# Nanobody design against an McjB C-terminal domain protein

The target was the microcin J25-processing protein McjB C-terminal domain-containing protein from Micromonospora.

Target sequence: MATSGMVTLVRRANTAVRLVPGLIRLARGSGLAGVRLAFWTVRARRRVRRQLTRGGLPAVRLPGPPPGTDPDVMHRALRRDRANCLESALVRQRWYAARRISRTIVIGVTAPSAGFHAHAWLDGDTDAEREKMVELLRHPTPATWLS

Starting nanobody, numbered sequentially along the chain: QVQLVESGGGLVQPGGSLRLSCVASGFIDNFGYLDFMGWFRQAPGKEREGLSRILISETPTTSYSDSVKGRFTISRDNAKNTVYLQMNSLKPEDTAVYYCARALLKFPGFPFYLYWGQGTQVTVSS

All structures and outcomes described here were predicted by a model, and none was measured.

## CDR2 and CDR3 around target F116

Trial 1 made R53Y/F107N in the starting design. Binder R53 had hydrogen-bonded to the backbone of target T110 and G115 and lain against P112 and F116, while binder F107 had touched target L86. The pair was predicted to impair binding, so the starting design remained the parent, the best design so far. The variant could not be placed reliably. Tyrosine probably could not replace arginine's hydrogen bonds, and asparagine may have suited a leucine neighbor poorly.

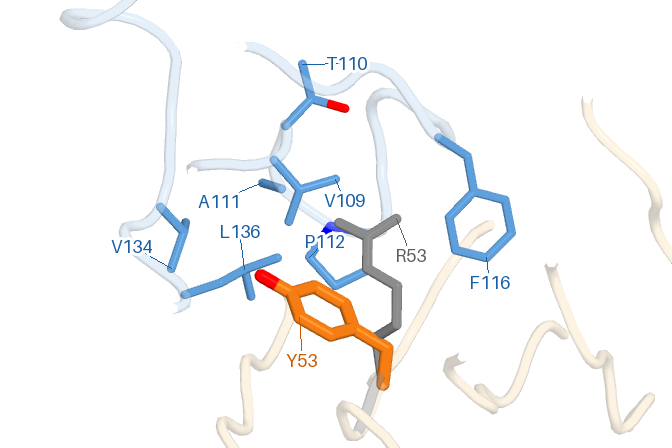
R53Y laid onto the parent's pose near target T110, P112 and F116, with the old side chain gray, the new one orange and target residues blue. Throughout, dashed lines are the polar contacts of just the one model drawn; some don't hold up in repeat predictions, and the text doesn't count them.

Trial 2 tested L55Y/F110M. Binder L55 had made no consistent contact, and F110 had rested on target A118. Predicted affinity increased greatly, and this variant became the parent. Y55 reached target L136 and L137, while M110 touched target L86, A118 and H119. Binder F107 and P108 also gained target L52, although R53 lost its bond to target G115. The longer tyrosine and flexible methionine plausibly filled the interface better, but their contributions could not be separated.

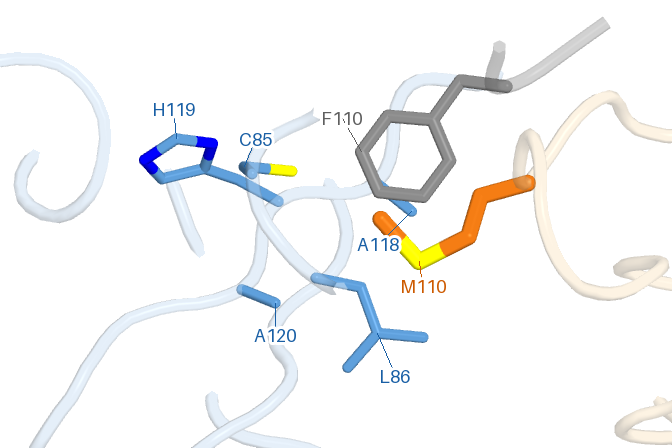
F110M beside target C85, L86, A118 and H119.

Trial 3 introduced I56L/L114D. Binder I56 had no lasting partner, whereas L114 had leaned on target F116. The calculation strongly disfavored the pair, and it was dropped. Neither new residue held a contact, and binder F40 and L105 lost target F116 and A118, respectively. Putting a charge in place of leucine probably disrupted the nonpolar surroundings of the target's ring.

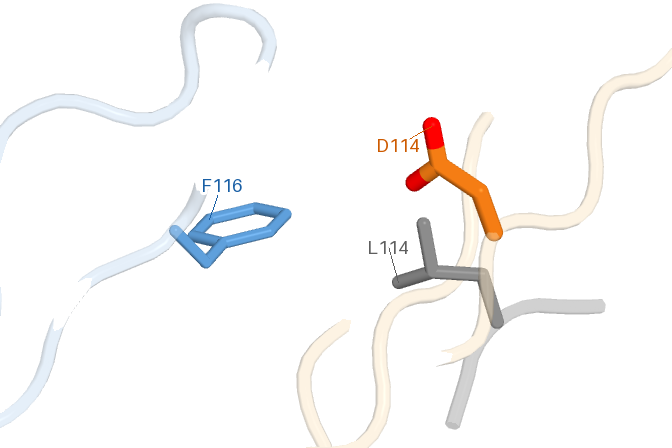
L114D beside target F116.

Trial 4 combined T61Y/F112Y/L114N. Binder T61 had grazed target E135 and L136, F112 had covered target V109, F116 and H117, and L114 had met target F116. The variant was expected to be a much weaker binder and was set aside. No dependable pose emerged, though added polarity at two positions bordering target F116 was a possible cause.

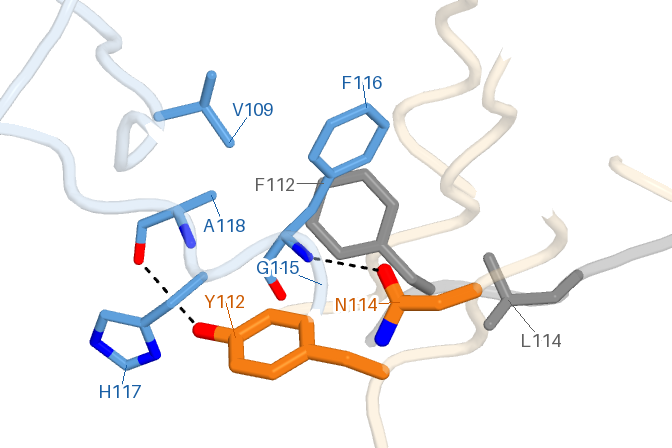
F112Y/L114N near target V109, F116 and H117.

Trial 5 made R53H/F112Y/L114I. Binder R53 had bonded to the backbone of target T110 and touched P112, while binder F112 and L114 had both met target F116. Predicted affinity decreased, and the parent was retained. In a shifted pose, H53 kept the backbone bond and I114 stayed on target F116. Y112 left target V109 and F116 and hydrogen-bonded to target E129, while binder F107 lost target L52 and L57. The new bond may not have repaid the lost nonpolar packing.

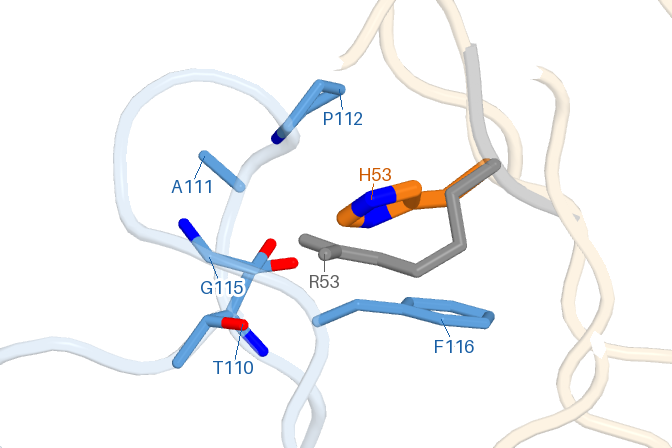
R53H near target T110, P112 and F116, with the parent laid onto the new pose.

## The CDR3 tip near target L52 and L86

Trial 6 tested Y55H/F107V. Binder Y55 had lain on target L136 and L137, and F107 had sat among target L52, G56, L57, L86 and I107. The mutations were predicted to impair binding severely and were discarded. The pose was too uncertain for contacts to be assigned, but smaller side chains at two hydrophobic patches may have left both poorly covered.

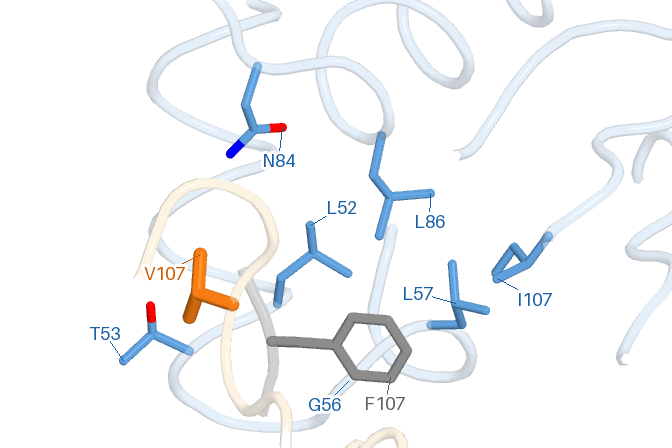
F107V among target L52, L57, L86 and I107.

Trial 7 introduced F107L/P108A/P111S. Binder F107 had occupied the patch around target L86, and P111 had no regular contact. Binder P108 had touched target R49, L52 and T53, with a backbone hydrogen bond to target N84. The calculation strongly favored this variant, which became the parent. L107 kept only target L86 and A108 only target T53, but binder M110 gained target C85 and F112 gained target A118. Removing two prolines and a bulky ring may have let CDR3 settle better, although the contacts alone did not explain so large a gain.

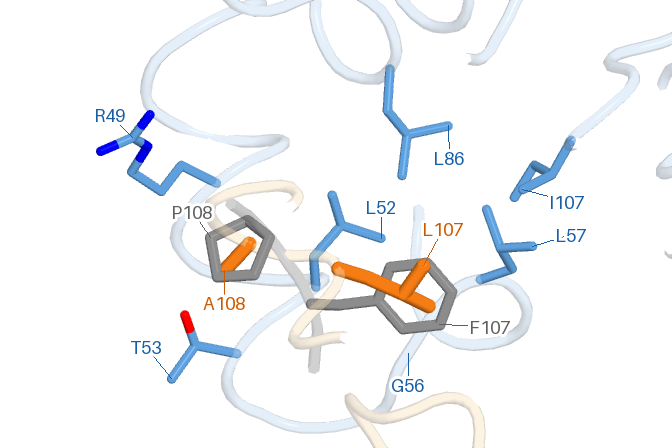
F107L/P108A near target R49, L52, T53 and L86.

Trial 8 made F31P/L107P, where binder F31 had touched target G55 and L107 had touched target L86. Predicted affinity fell, so the parent stayed. P31 only brushed target R54, G55 and G56, and P107 only brushed target L52, G56 and L86. Proline at 107 may have lacked leucine's reach or constrained the loop, though the trial did not isolate it.

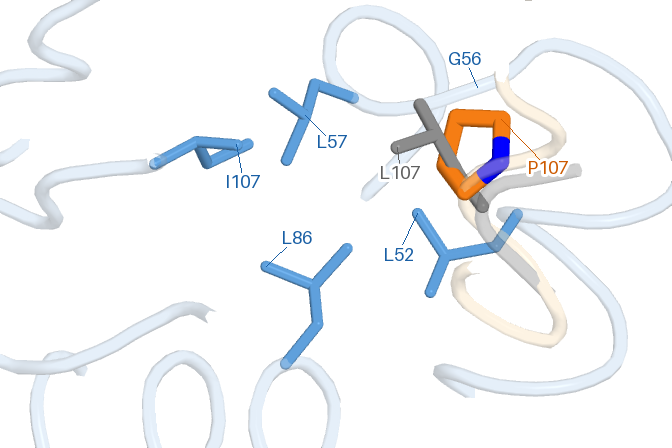
L107P near target L52, G56 and L86.

## The target strands at V109, A118 and L136

Trial 9 tested Y55F/F112L. Binder Y55 had covered target L136 and L137, and F112 had spanned target V109, F116, H117 and A118. A much weaker binder was expected, and neither mutation was kept. F55 preserved the leucine contacts, but L112 reached only target F116. Loss of the broad ring at 112 was the likelier cause, although a role for the hydroxyl at 55 could not be excluded.

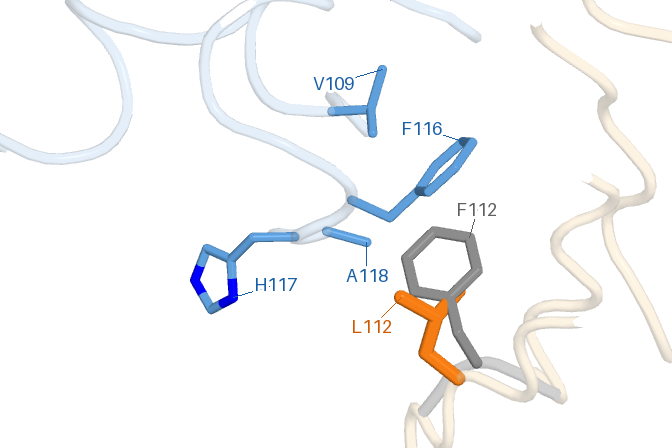
F112L beside target V109, F116, H117 and A118.

Trial 10 combined Y55M/T61E/A108H. Binder Y55 had rested on target L136 and L137, T61 had skimmed target E135 and L136, and A108 had met target T53. Predicted affinity dropped sharply, leaving the parent unchanged. M55 lost target L137, E61 lay loosely by target E135, and H108 made only glancing contacts. Reduced packing, repulsion between the glutamates and a poor histidine fit could each have contributed.

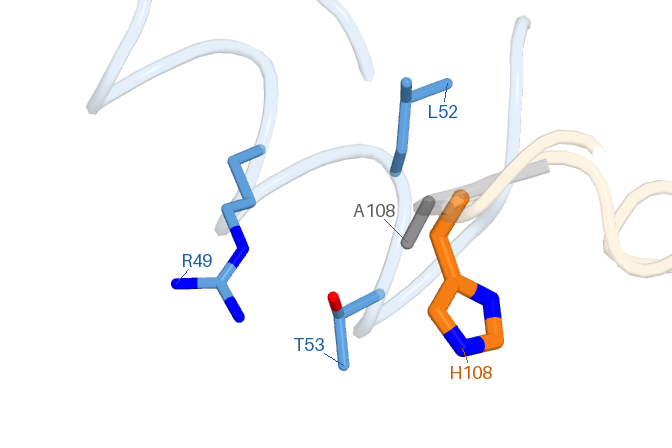
A108H near target R49, L52 and T53.

Trial 11 changed CDR1 with F31H/L34Y/F36N. Binder F31 had touched target G55, L34 target L137, and F36 target V109 and L136. The set was heavily disfavored by the calculation and was not carried forward. Y34 reached both target L136 and L137, but H31 and N36 had no persistent partners. The more polar side chains probably gave up more packing than the tyrosine added.

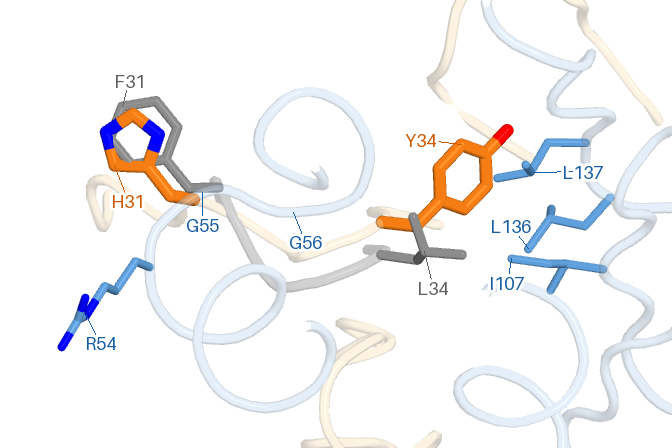
L34Y/F31H near target G55, L136 and L137.

Trial 12 made R53Q/M110H. Binder R53 had lain along target V109, P112 and F116 and bonded to the T110 backbone. Binder M110 had fitted against target C85, L86, A118 and H119. The pair was predicted to weaken binding greatly and was dropped. Q53 kept the hydrogen bond but lost target V109, and H110 touched only target N84 and C85. Both long side chains seemed to provide packing that the shorter, polar replacements could not.

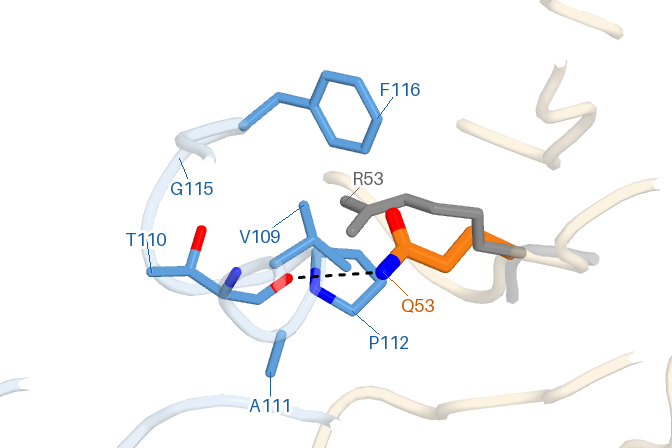
R53Q beside target V109, T110, P112 and F116.

Trial 13 introduced L107Y/F112Y. Binder L107 had met target L86, and F112 had covered target V109 and F116 through A118. Predicted affinity decreased steeply, and the parent stood. Y107 added target L52, G56 and L57, but Y112 retained only target F116, which binder F40 and L114 no longer touched. As in trial 5, a hydroxyl at 112 appeared to displace the ring from its site.

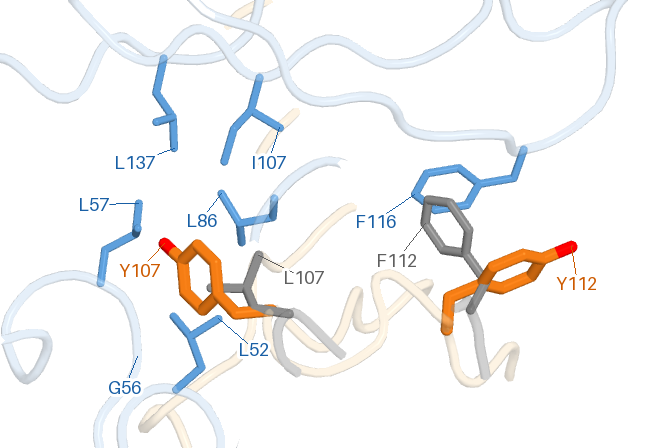
L107Y/F112Y near target L52, L57, L86 and F116.

## CDR1 and the surface between target L136 and F116

Trial 14 tested F31P/F36L. Binder F31 had lain on target G55, and F36 on target V109 and L136. The mutations were predicted to improve binding and formed the new parent. P31 kept target G55, L36 kept target L136, and binder S63 gained target V134. A smaller hydrophobic residue at 36 may have allowed closer seating. F31P had also appeared in trial 8, which suggested that L107P had been the liability there.

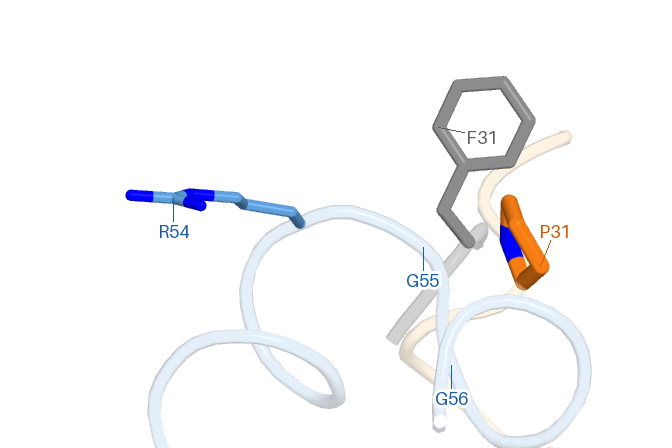
F31P beside target R54, G55 and G56.

Trial 15 made L36Y/L107W, replacing binder leucines that had touched target L136 and L86, respectively. The variant was expected to bind far more weakly and was rejected. Y36 stayed on target L136, and W107 spread across target G56, L57, L86, I107 and L137. However, binder R53 lost target P112 and its backbone bonds to target T110 and G115. The larger rings may have tilted the binder away from that loop.

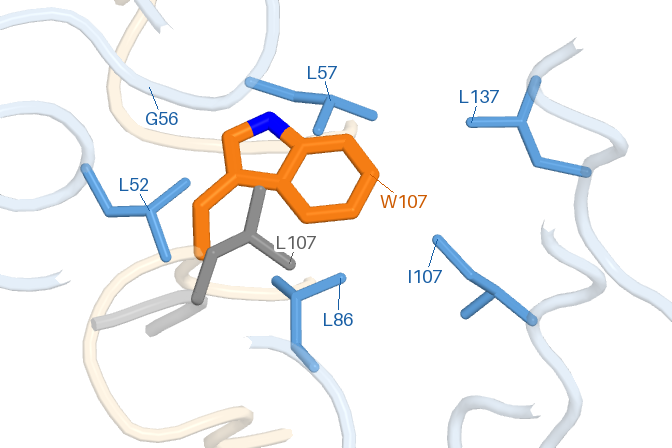
L107W among target G56, L57, L86, I107 and L137.

Trial 16 introduced T59S/A103L. Binder T59 had no stable contact, while A103 had sat against target F116. The calculation strongly disfavored the pair, and the parent was kept. S59 likewise found no partner, but the pose moved and L103 met target L136 instead. Binder F40 lost target F116, and R53 lost its bond to target T110. There was probably too little room for leucine beside the target's ring.

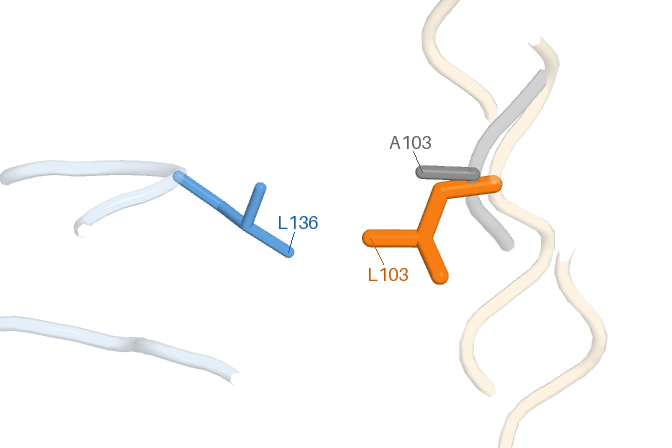
A103L near target L136, with the parent laid onto the new pose.

Trial 17 tested Y55L/L114D. Binder Y55 had spanned target L136 and L137, and L114 had bordered target F116. Predicted affinity declined, so neither mutation was adopted. L55 lost target L137 and D114 scarcely reached target F116, although binder T61 gained target L136. Thinner hydrophobic coverage at both sites was the likely cost, consistent with trials 3 and 10.

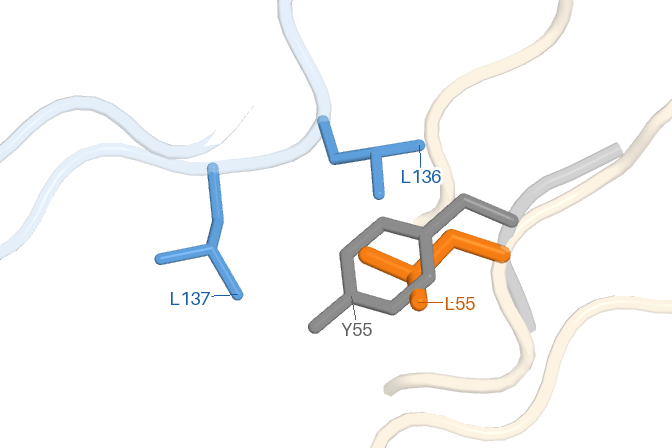
Y55L beside target L136 and L137.

Trial 18 combined L36F/A108N/F112M. Binder L36 had touched target L136, A108 target L52 and T53, and F112 target V109 and F116 through A118. The set was predicted to impair binding greatly and was discarded. F36 kept target L136 and N108 hydrogen-bonded to target T53, but M112 lost target H117 and A118. Binder A103 also lost target F116, and R53 its bond to target G115. Methionine seemed a poor substitute for the flat ring, though the other mutations may have shared the cost.

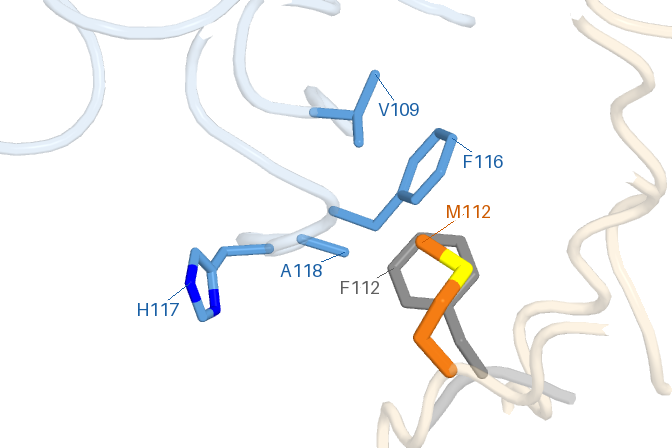
F112M near target V109, F116, H117 and A118.

## The whole interface

The best design came from trial 14 and carried F31P/F36L/L55Y/F107L/P108A/F110M/P111S. It was expected to be a much stronger binder than the starting nanobody, and its interface was modelled with confidence.

Final nanobody sequence: QVQLVESGGGLVQPGGSLRLSCVASGFIDNPGYLDLMGWFRQAPGKEREGLSRIYISETPTTSYSDSVKGRFTISRDNAKNTVYLQMNSLKPEDTAVYYCARALLKLAGMSFYLYWGQGTQVTVSS

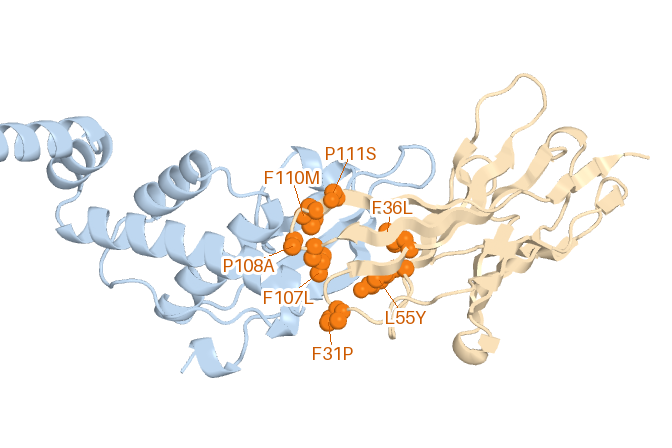
The final complex, with the target pale blue, the binder pale orange and side chains that differ from the start shown as orange spheres.

Every trial changed several residues, so preferences at single positions remained inferences. The predictions favored a nonpolar enclosure for target F116, built from binder F40, a small A103, an aromatic F112 and L114. Next to it, they favored arginine at binder 53, which packed on target P112 and donated hydrogen bonds to the backbone of target T110 and G115.

Over target L136 and L137, the preferred binder residues were tyrosine at 55 and leucines at 34 and 36. A flexible, hydrophobic methionine at binder 110 bridged target C85 and L86 to A118 and H119. Modest nonpolar side chains sufficed nearby, with binder L107 on target L86 and A108 on target L52 and T53.

The predictions disfavored variants that replaced binder R53 or F112, put polar residues at 36 or 114, or added bulk at 103 or 108. Large rings at binder 107 and new hydrogen bonds did not rescue variants that had loosened their hold on the target loop from T110 to H117.